User: The target is a DUF3862 domain-containing protein from Lacticaseibacillus pantheris: MKTDRKNDITLDAYNKITTSTSYDDVNKQLGEPNSINESVFSGTTTLIAVYMNKDMTQFATITFTNNAVSSKTETNLK

The starting binder is a nanobody: EVQLQASGGGLVQAGGSLRLSCAASRSIPNIAKDGWYRQAPGKQRELVASILTGNVLFYPDSVKGRFAISRDNAENTVYLQMNSLKPEDTAVYYCNTLLKDGEQFWGQGTQVTVSS

A model of the two together, with the target as the first chain:
Amino acid sequence: MKTDRKNDITLDAYNKITTSTSYDDVNKQLGEPNSINESVFSGTTTLIAVYMNKDMTQFATITFTNNAVSSKTETNLK
Amino acid sequence: EVQLQASGGGLVQAGGSLRLSCAASRSIPNIAKDGWYRQAPGKQRELVASILTGNVLFYPDSVKGRFAISRDNAENTVYLQMNSLKPEDTAVYYCNTLLKDGEQFWGQGTQVTVSS
Repeated sequence: MKTDRKNDITLDAYNKITTSTSYDDVNKQLGEPNSINESVFSGTTTLIAVYMNKDMTQFATITFTNNAVSSKTETNLK
Repeated sequence: EVQLQASGGGLVQAGGSLRLSCAASRSIPNIAKDGWYRQAPGKQRELVASILTGNVLFYPDSVKGRFAISRDNAENTVYLQMNSLKPEDTAVYYCNTLLKDGEQFWGQGTQVTVSS
């Protein structure tokens, strides 16, 4: 069930994100991230996206390697 | 019990710089986020800088490129370097540490006043 808070994510939505999901597919599921940081080194693109809820104690960080989820962490999602 | 002490505020002319410090009374394990917030009279408190898990930095657009947050673990201190200050940056600035278990600590505010 969607919450009434725009761009807020739930723990359930976060847990459904799997390794190798593309950046675009993650954003279809979670909405646009609050920030991204991208670096390219030796042909490898690393993108770190931050998804922060309106309650800023609740957030997730998802790392993409060459457009695919390679790691994720969350704090205090409900 | 951890106590946070914010300092370094003051009066500065527009275009100037200030460095705020937030000293913790002891080392803090399991930090999820260190952050600086500000609140001007009659406005809601807003986040202006944070260090997230994995040393990921986050800034809102209003301060990006002008503010820089950093941490010195040896001194148990988080800093906010504020450059190119504008009158709209005038506010009380508060530091905050969020632990992975959800516990939070807040410093007392330090006043920053930017004159035109």

How does it sit?

Expert: All structures and binding outcomes here are computed, not measured. Numbering runs sequentially along each chain. In CDR2, Leu52 lies against target Val50, Met52 and Phe59, Val56 against target Ile48, and Phe58 against target Asn34, Ser35 and Met52. CDR1's Ala32 and Lys33 meet target Thr75 and Phe59, respectively. Framework Leu47 touches target Met56, and CDR3's Leu98 touches target Thr57.

User: True or false: mutating binder alanine 32 to proline and leucine 98 to phenylalanine strengthens binding.

Expert: False; predicted binding weakens. The originals touch target Thr75 and Thr57, but the mutant cannot be placed reliably. Either proline's rigidity or the bulkier ring could be responsible.

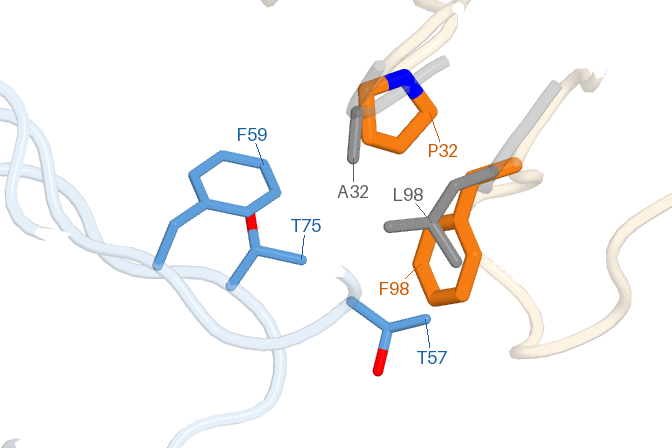
Pro32 and Phe98 are overlaid on the earlier pose near target Thr57, Phe59 and Thr75, with old side chains gray, new ones orange and target residues blue. Throughout, dashed lines are the polar contacts of just the one model drawn; the discussion ignores those that don't recur across predictions.

User: Does leucine 98 to serine alone impair binding?

Expert: Yes, modelled binding is impaired, and the pose becomes uncertain. Small, polar serine probably cannot replace leucine's packing against target Thr57.

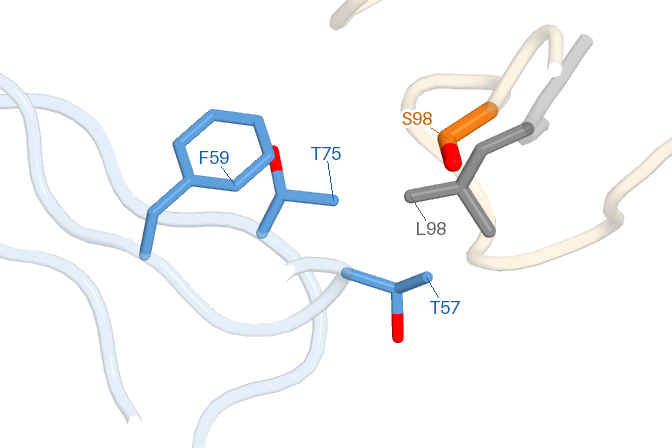
Leucine 98 to serine is shown with target Thr57, Phe59 and Thr75.

User: Which way does affinity move with leucine 52 to phenylalanine plus leucine 98 to tyrosine?

Expert: Upward, in the prediction, making this the best design so far. Phe52 keeps leucine's hydrophobic partners. Tyr98 retains target Thr57, reaches Thr75 and hydrogen-bonds to Asn76. The pose shifts: binder Ala32 meets target Phe59, Lys33 bonds to target Met56's backbone, and Gly54's backbone bonds to target Asn37. The rings may fill the interface better, though neither earns separate credit.

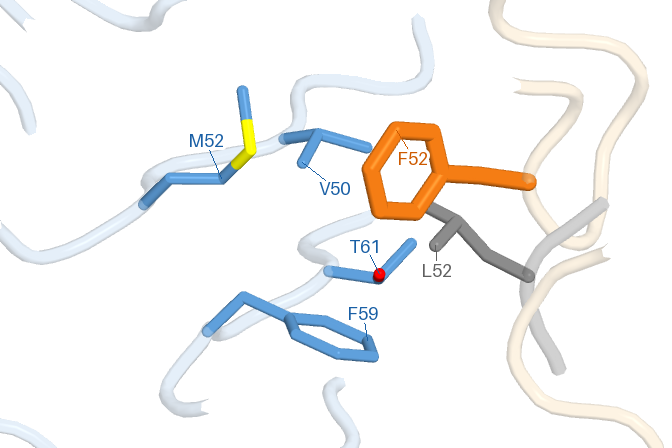
Leucine 52 to phenylalanine is shown with target Val50, Met52, Phe59 and Thr61.

User: Is asparagine 55 to tyrosine, in CDR2, likely to gain or lose affinity?

Expert: Likely to lose a great deal, with no dependable pose. Asn55 only grazes target Asn37, so its contacts explain little. Asparagine may support the loop's turn.

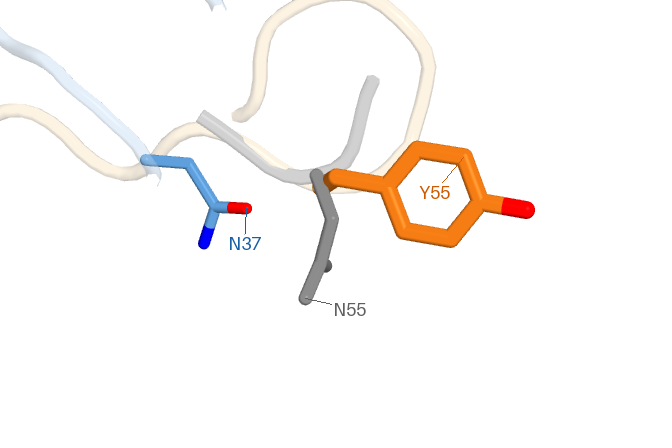
Asparagine 55 to tyrosine is shown with target Asn37.

User: Is glycine 54 to asparagine an improvement?

Expert: No, a predicted regression. Asn54 touches target Ile48 but loses glycine's backbone hydrogen bond to target Asn37, apparently a poor trade.

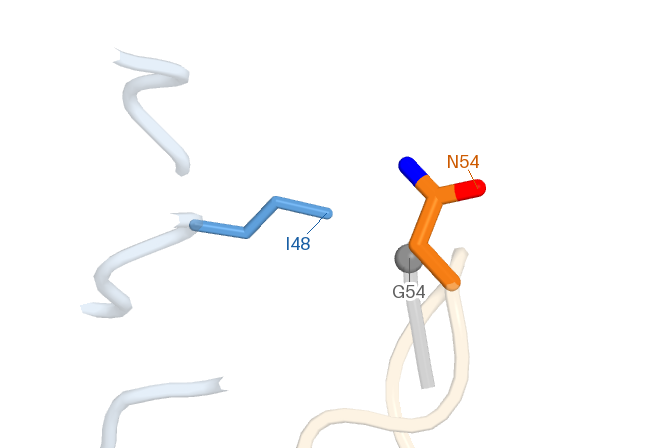
Glycine 54 to asparagine is shown with target Ile48.

User: True or false: binder leucine 57 to tyrosine with tyrosine 98 to arginine strengthens binding.

Expert: False; computed binding is far weaker, and the placement is unclear. Leu57 normally bonds through its backbone to target Ser35, while Tyr98 engages target Thr57, Thr75 and Asn76. Flexible, charged arginine may replace that ring poorly, but either mutation could be at fault.

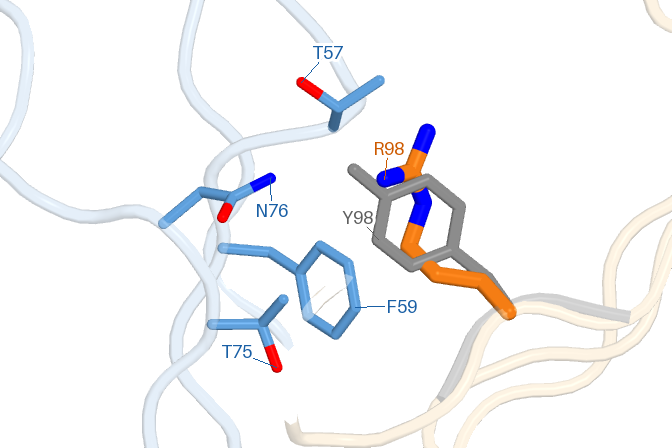
Tyrosine 98 to arginine is overlaid on the earlier pose by target Thr57, Phe59, Thr75 and Asn76.

User: Does alanine 32 to valine with phenylalanine 52 to tyrosine impair binding?

Expert: Yes, severely in the model, which finds no convincing pose. Both original residues lean on target Phe59, and Phe52 also covers target Val50 and Met52. Valine could crowd this patch, or tyrosine could bury an unpaired hydroxyl.

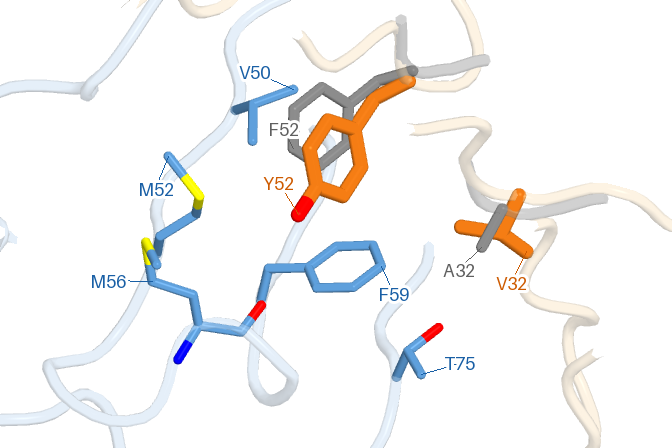
Val32 and Tyr52 are overlaid on the earlier pose by target Val50, Met52, Met56, Phe59 and Thr75.

User: Which way does phenylalanine 58 to leucine move affinity?

Expert: Sharply upward, by prediction, and this becomes the best design so far. In the shifted pose, Phe58 touches only target Met52, whereas leucine also reaches Asn34 and Ser35. The smaller side chain seems to fit these strands better, even though binder Phe52 loses contact with target Met52.

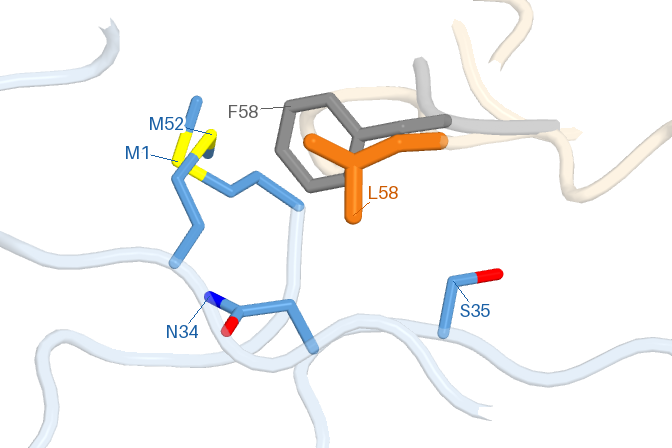
Phenylalanine 58 to leucine is shown with target Met1, Asn34, Ser35 and Met52.

User: Would binder glycine 54 to threonine with tyrosine 59 to arginine gain or lose affinity?

Expert: A large loss is expected, and no clear pose emerges. The original CDR2 residues make backbone hydrogen bonds to target Asn37 and Met1, respectively. Branched threonine might strain the loop, but arginine's share is unknown.

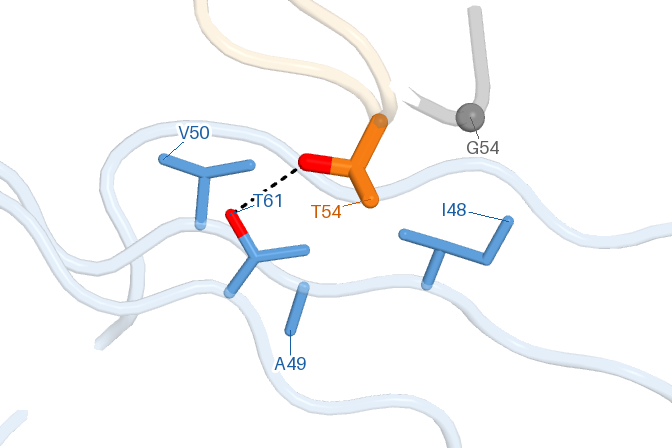
Glycine 54 to threonine is shown with target Ile48, Ala49, Val50 and Thr61.

User: Does lysine 33 to tyrosine represent an improvement?

Expert: No, a major predicted regression. Tyrosine still touches target Phe59 but loses the hydrogen bond to target Met56's backbone. The pose shifts, and binder Phe52 regains target Met52. Lysine's long chain and amino tip seem to supply a combination the ring cannot.

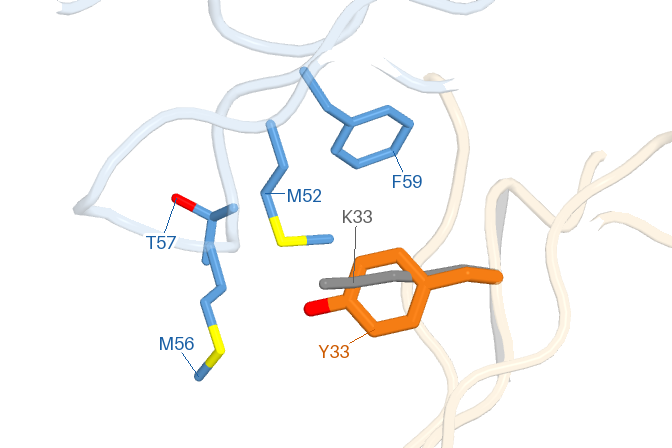
Lysine 33 to tyrosine is shown with target Met52, Met56, Thr57 and Phe59.

User: True or false: lysine 33 to leucine with tyrosine 98 to histidine strengthens binding.

Expert: False; modelled binding falls steeply, leaving the pose unresolved. Leucine cannot make lysine's bond to target Met56, and histidine may cover target Thr57 and Thr75 less well than tyrosine.

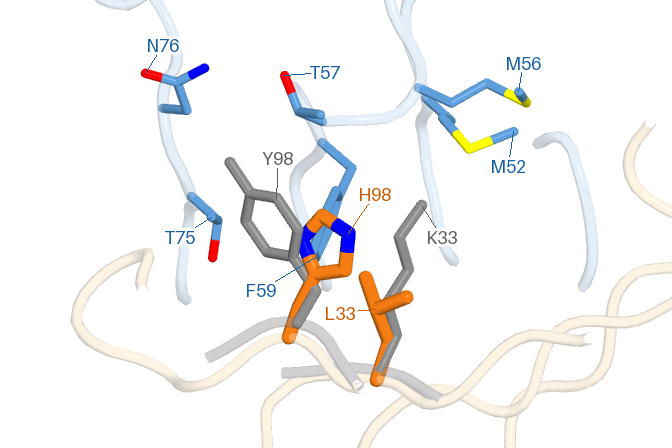
Leu33 and His98 are overlaid on the earlier pose by target Met52, Met56, Thr57, Phe59, Thr75 and Asn76.

User: Does glycine 54 to asparagine with asparagine 55 to leucine impair binding?

Expert: Yes, predicted binding suffers greatly. In the best design so far, both positions bond through their backbones to target Asn37. Both bonds disappear, with Asn54 touching target Ile48 and Leu55 merely brushing Asn37. This suggests the loop's shape matters.

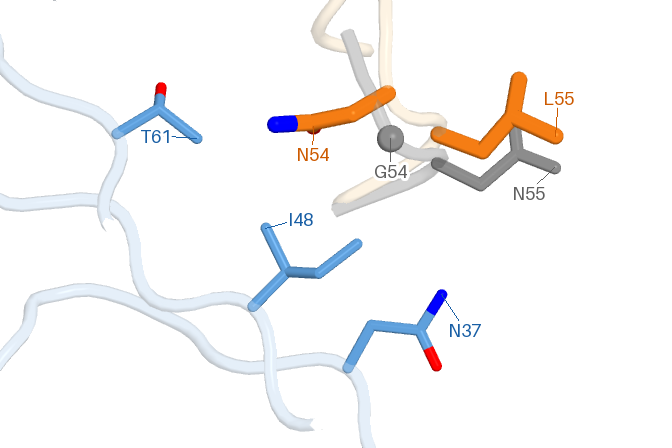
Asn54 and Leu55 are shown with target Asn37, Ile48 and Thr61.

User: Where does affinity go with threonine 53 to proline plus glycine 102 to leucine?

Expert: Computed affinity rises, and both mutations join the best design so far. Thr53 only skims target Ile48 and Thr61, and proline makes no lasting contact. In CDR3, Leu102 reaches target Asn76, where glycine offers nothing steady, and Tyr98 gains a bond to target Thr57's backbone. Added packing, a stiffer CDR2 or both may help.

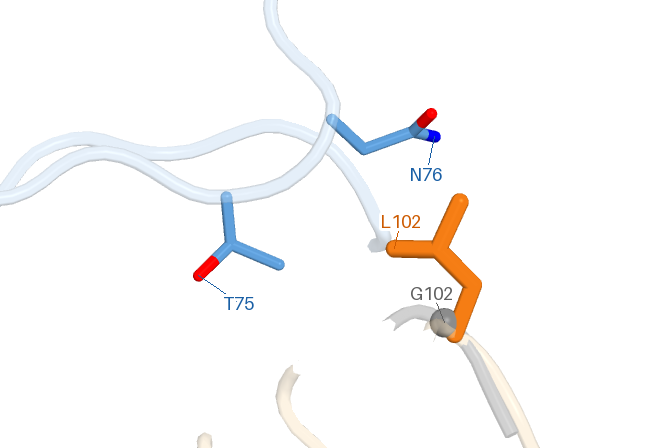
Glycine 102 to leucine is shown with target Thr75 and Asn76.

User: Is binder valine 56 to tyrosine with tyrosine 98 to glutamine likely to gain or lose affinity?

Expert: Likely to lose heavily, with no trustworthy placement. Val56 nestles among target Ser35, Ile36, Ile48 and Val50, where a ring may not fit. Glutamine also removes the ring lying against target Thr57, Phe59 and Thr75, so the blame cannot be divided.

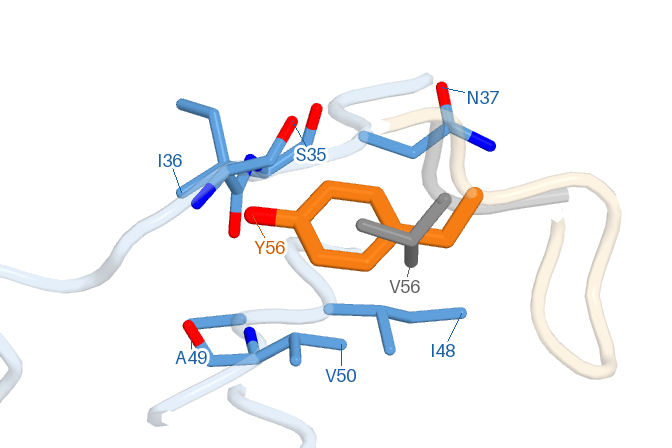
Valine 56 to tyrosine is overlaid on the earlier pose by target Ser35, Ile36, Asn37, Ile48 and Val50.

User: Is glycine 54 to glutamine an improvement?

Expert: No; predicted binding is about the same, so glycine stays. Like asparagine, glutamine touches target Ile48, but it preserves the backbone bond to target Asn37. That bond may be the difference, although the surrounding design also differs.

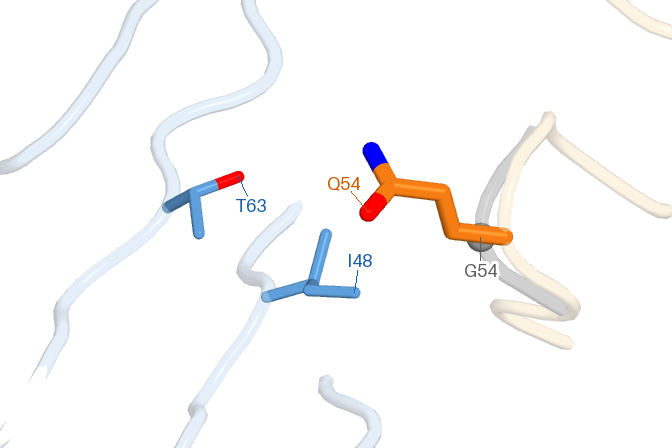
Glycine 54 to glutamine is shown with target Ile48 and Thr63.

User: True or false: binder lysine 33 to leucine with tyrosine 59 to phenylalanine strengthens binding.

Expert: False; expected binding is much weaker. Leu33 keeps target Phe59 but loses the bond to target Met56. Binder position 59 goes from grazing target Met1 and Lys2 to grazing only Met1, and Leu58 loses target Ser35. The missing lysine bond is a plausible cause, echoing the Tyr33 mutant.

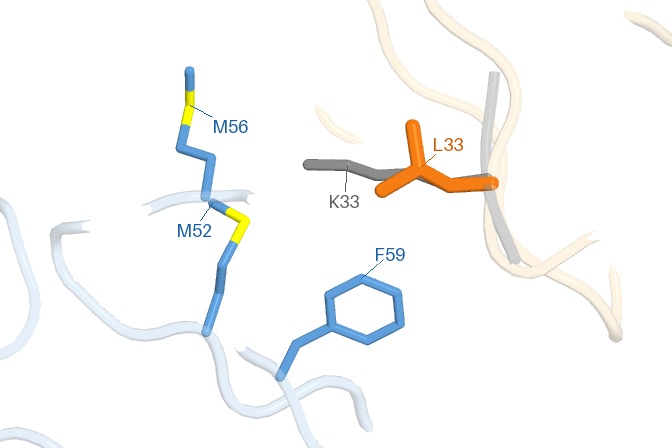
Lysine 33 to leucine is shown with target Met52, Met56 and Phe59.

User: Which design is best overall?

Expert: The one carrying Phe52, Pro53, Leu58, Tyr98 and Leu102, which is predicted to bind far better than the start, with a confidently modelled interface: EVQLQASGGGLVQAGGSLRLSCAASRSIPNIAKDGWYRQAPGKQRELVASIFPGNVLLYPDSVKGRFAISRDNAENTVYLQMNSLKPEDTAVYYCNTYLKDLEQFWGQGTQVTVSS

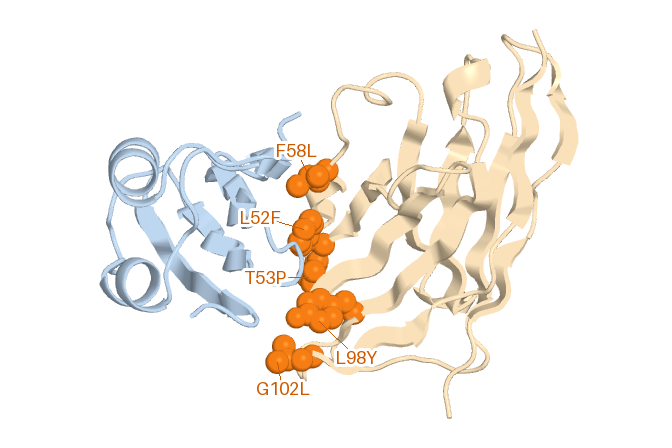
The final complex shows the target in pale blue, the binder in pale orange and the mutated side chains as orange spheres.

User: What does this target want from a binder?

Expert: The predictions favor well-fitted hydrophobic side chains on its strands: Phe52 against target Val50 and Phe59, compact Val56 by target Ile36 and Ile48, and leucine rather than phenylalanine at 58, against target Asn34, Ser35 and Met52. They also favor CDR2 backbone hydrogen bonds, from binder 54 to target Asn37 and binder 57 to target Ser35.

Around the target's loops, they favor Lys33 bonding to Met56's backbone, Tyr98 packing and bonding at Thr57, and possibly Leu102 against Asn76. Small Ala32 beside target Phe59 and Leu47 on target Met56 complete the interface.

The clearest things to avoid are tyrosine at binder 33 or 55, asparagine at 54 and serine at 98. Extra bulk at 32 or 56 and replacements for Tyr98 also look unfavorable, though that evidence comes only from paired mutations.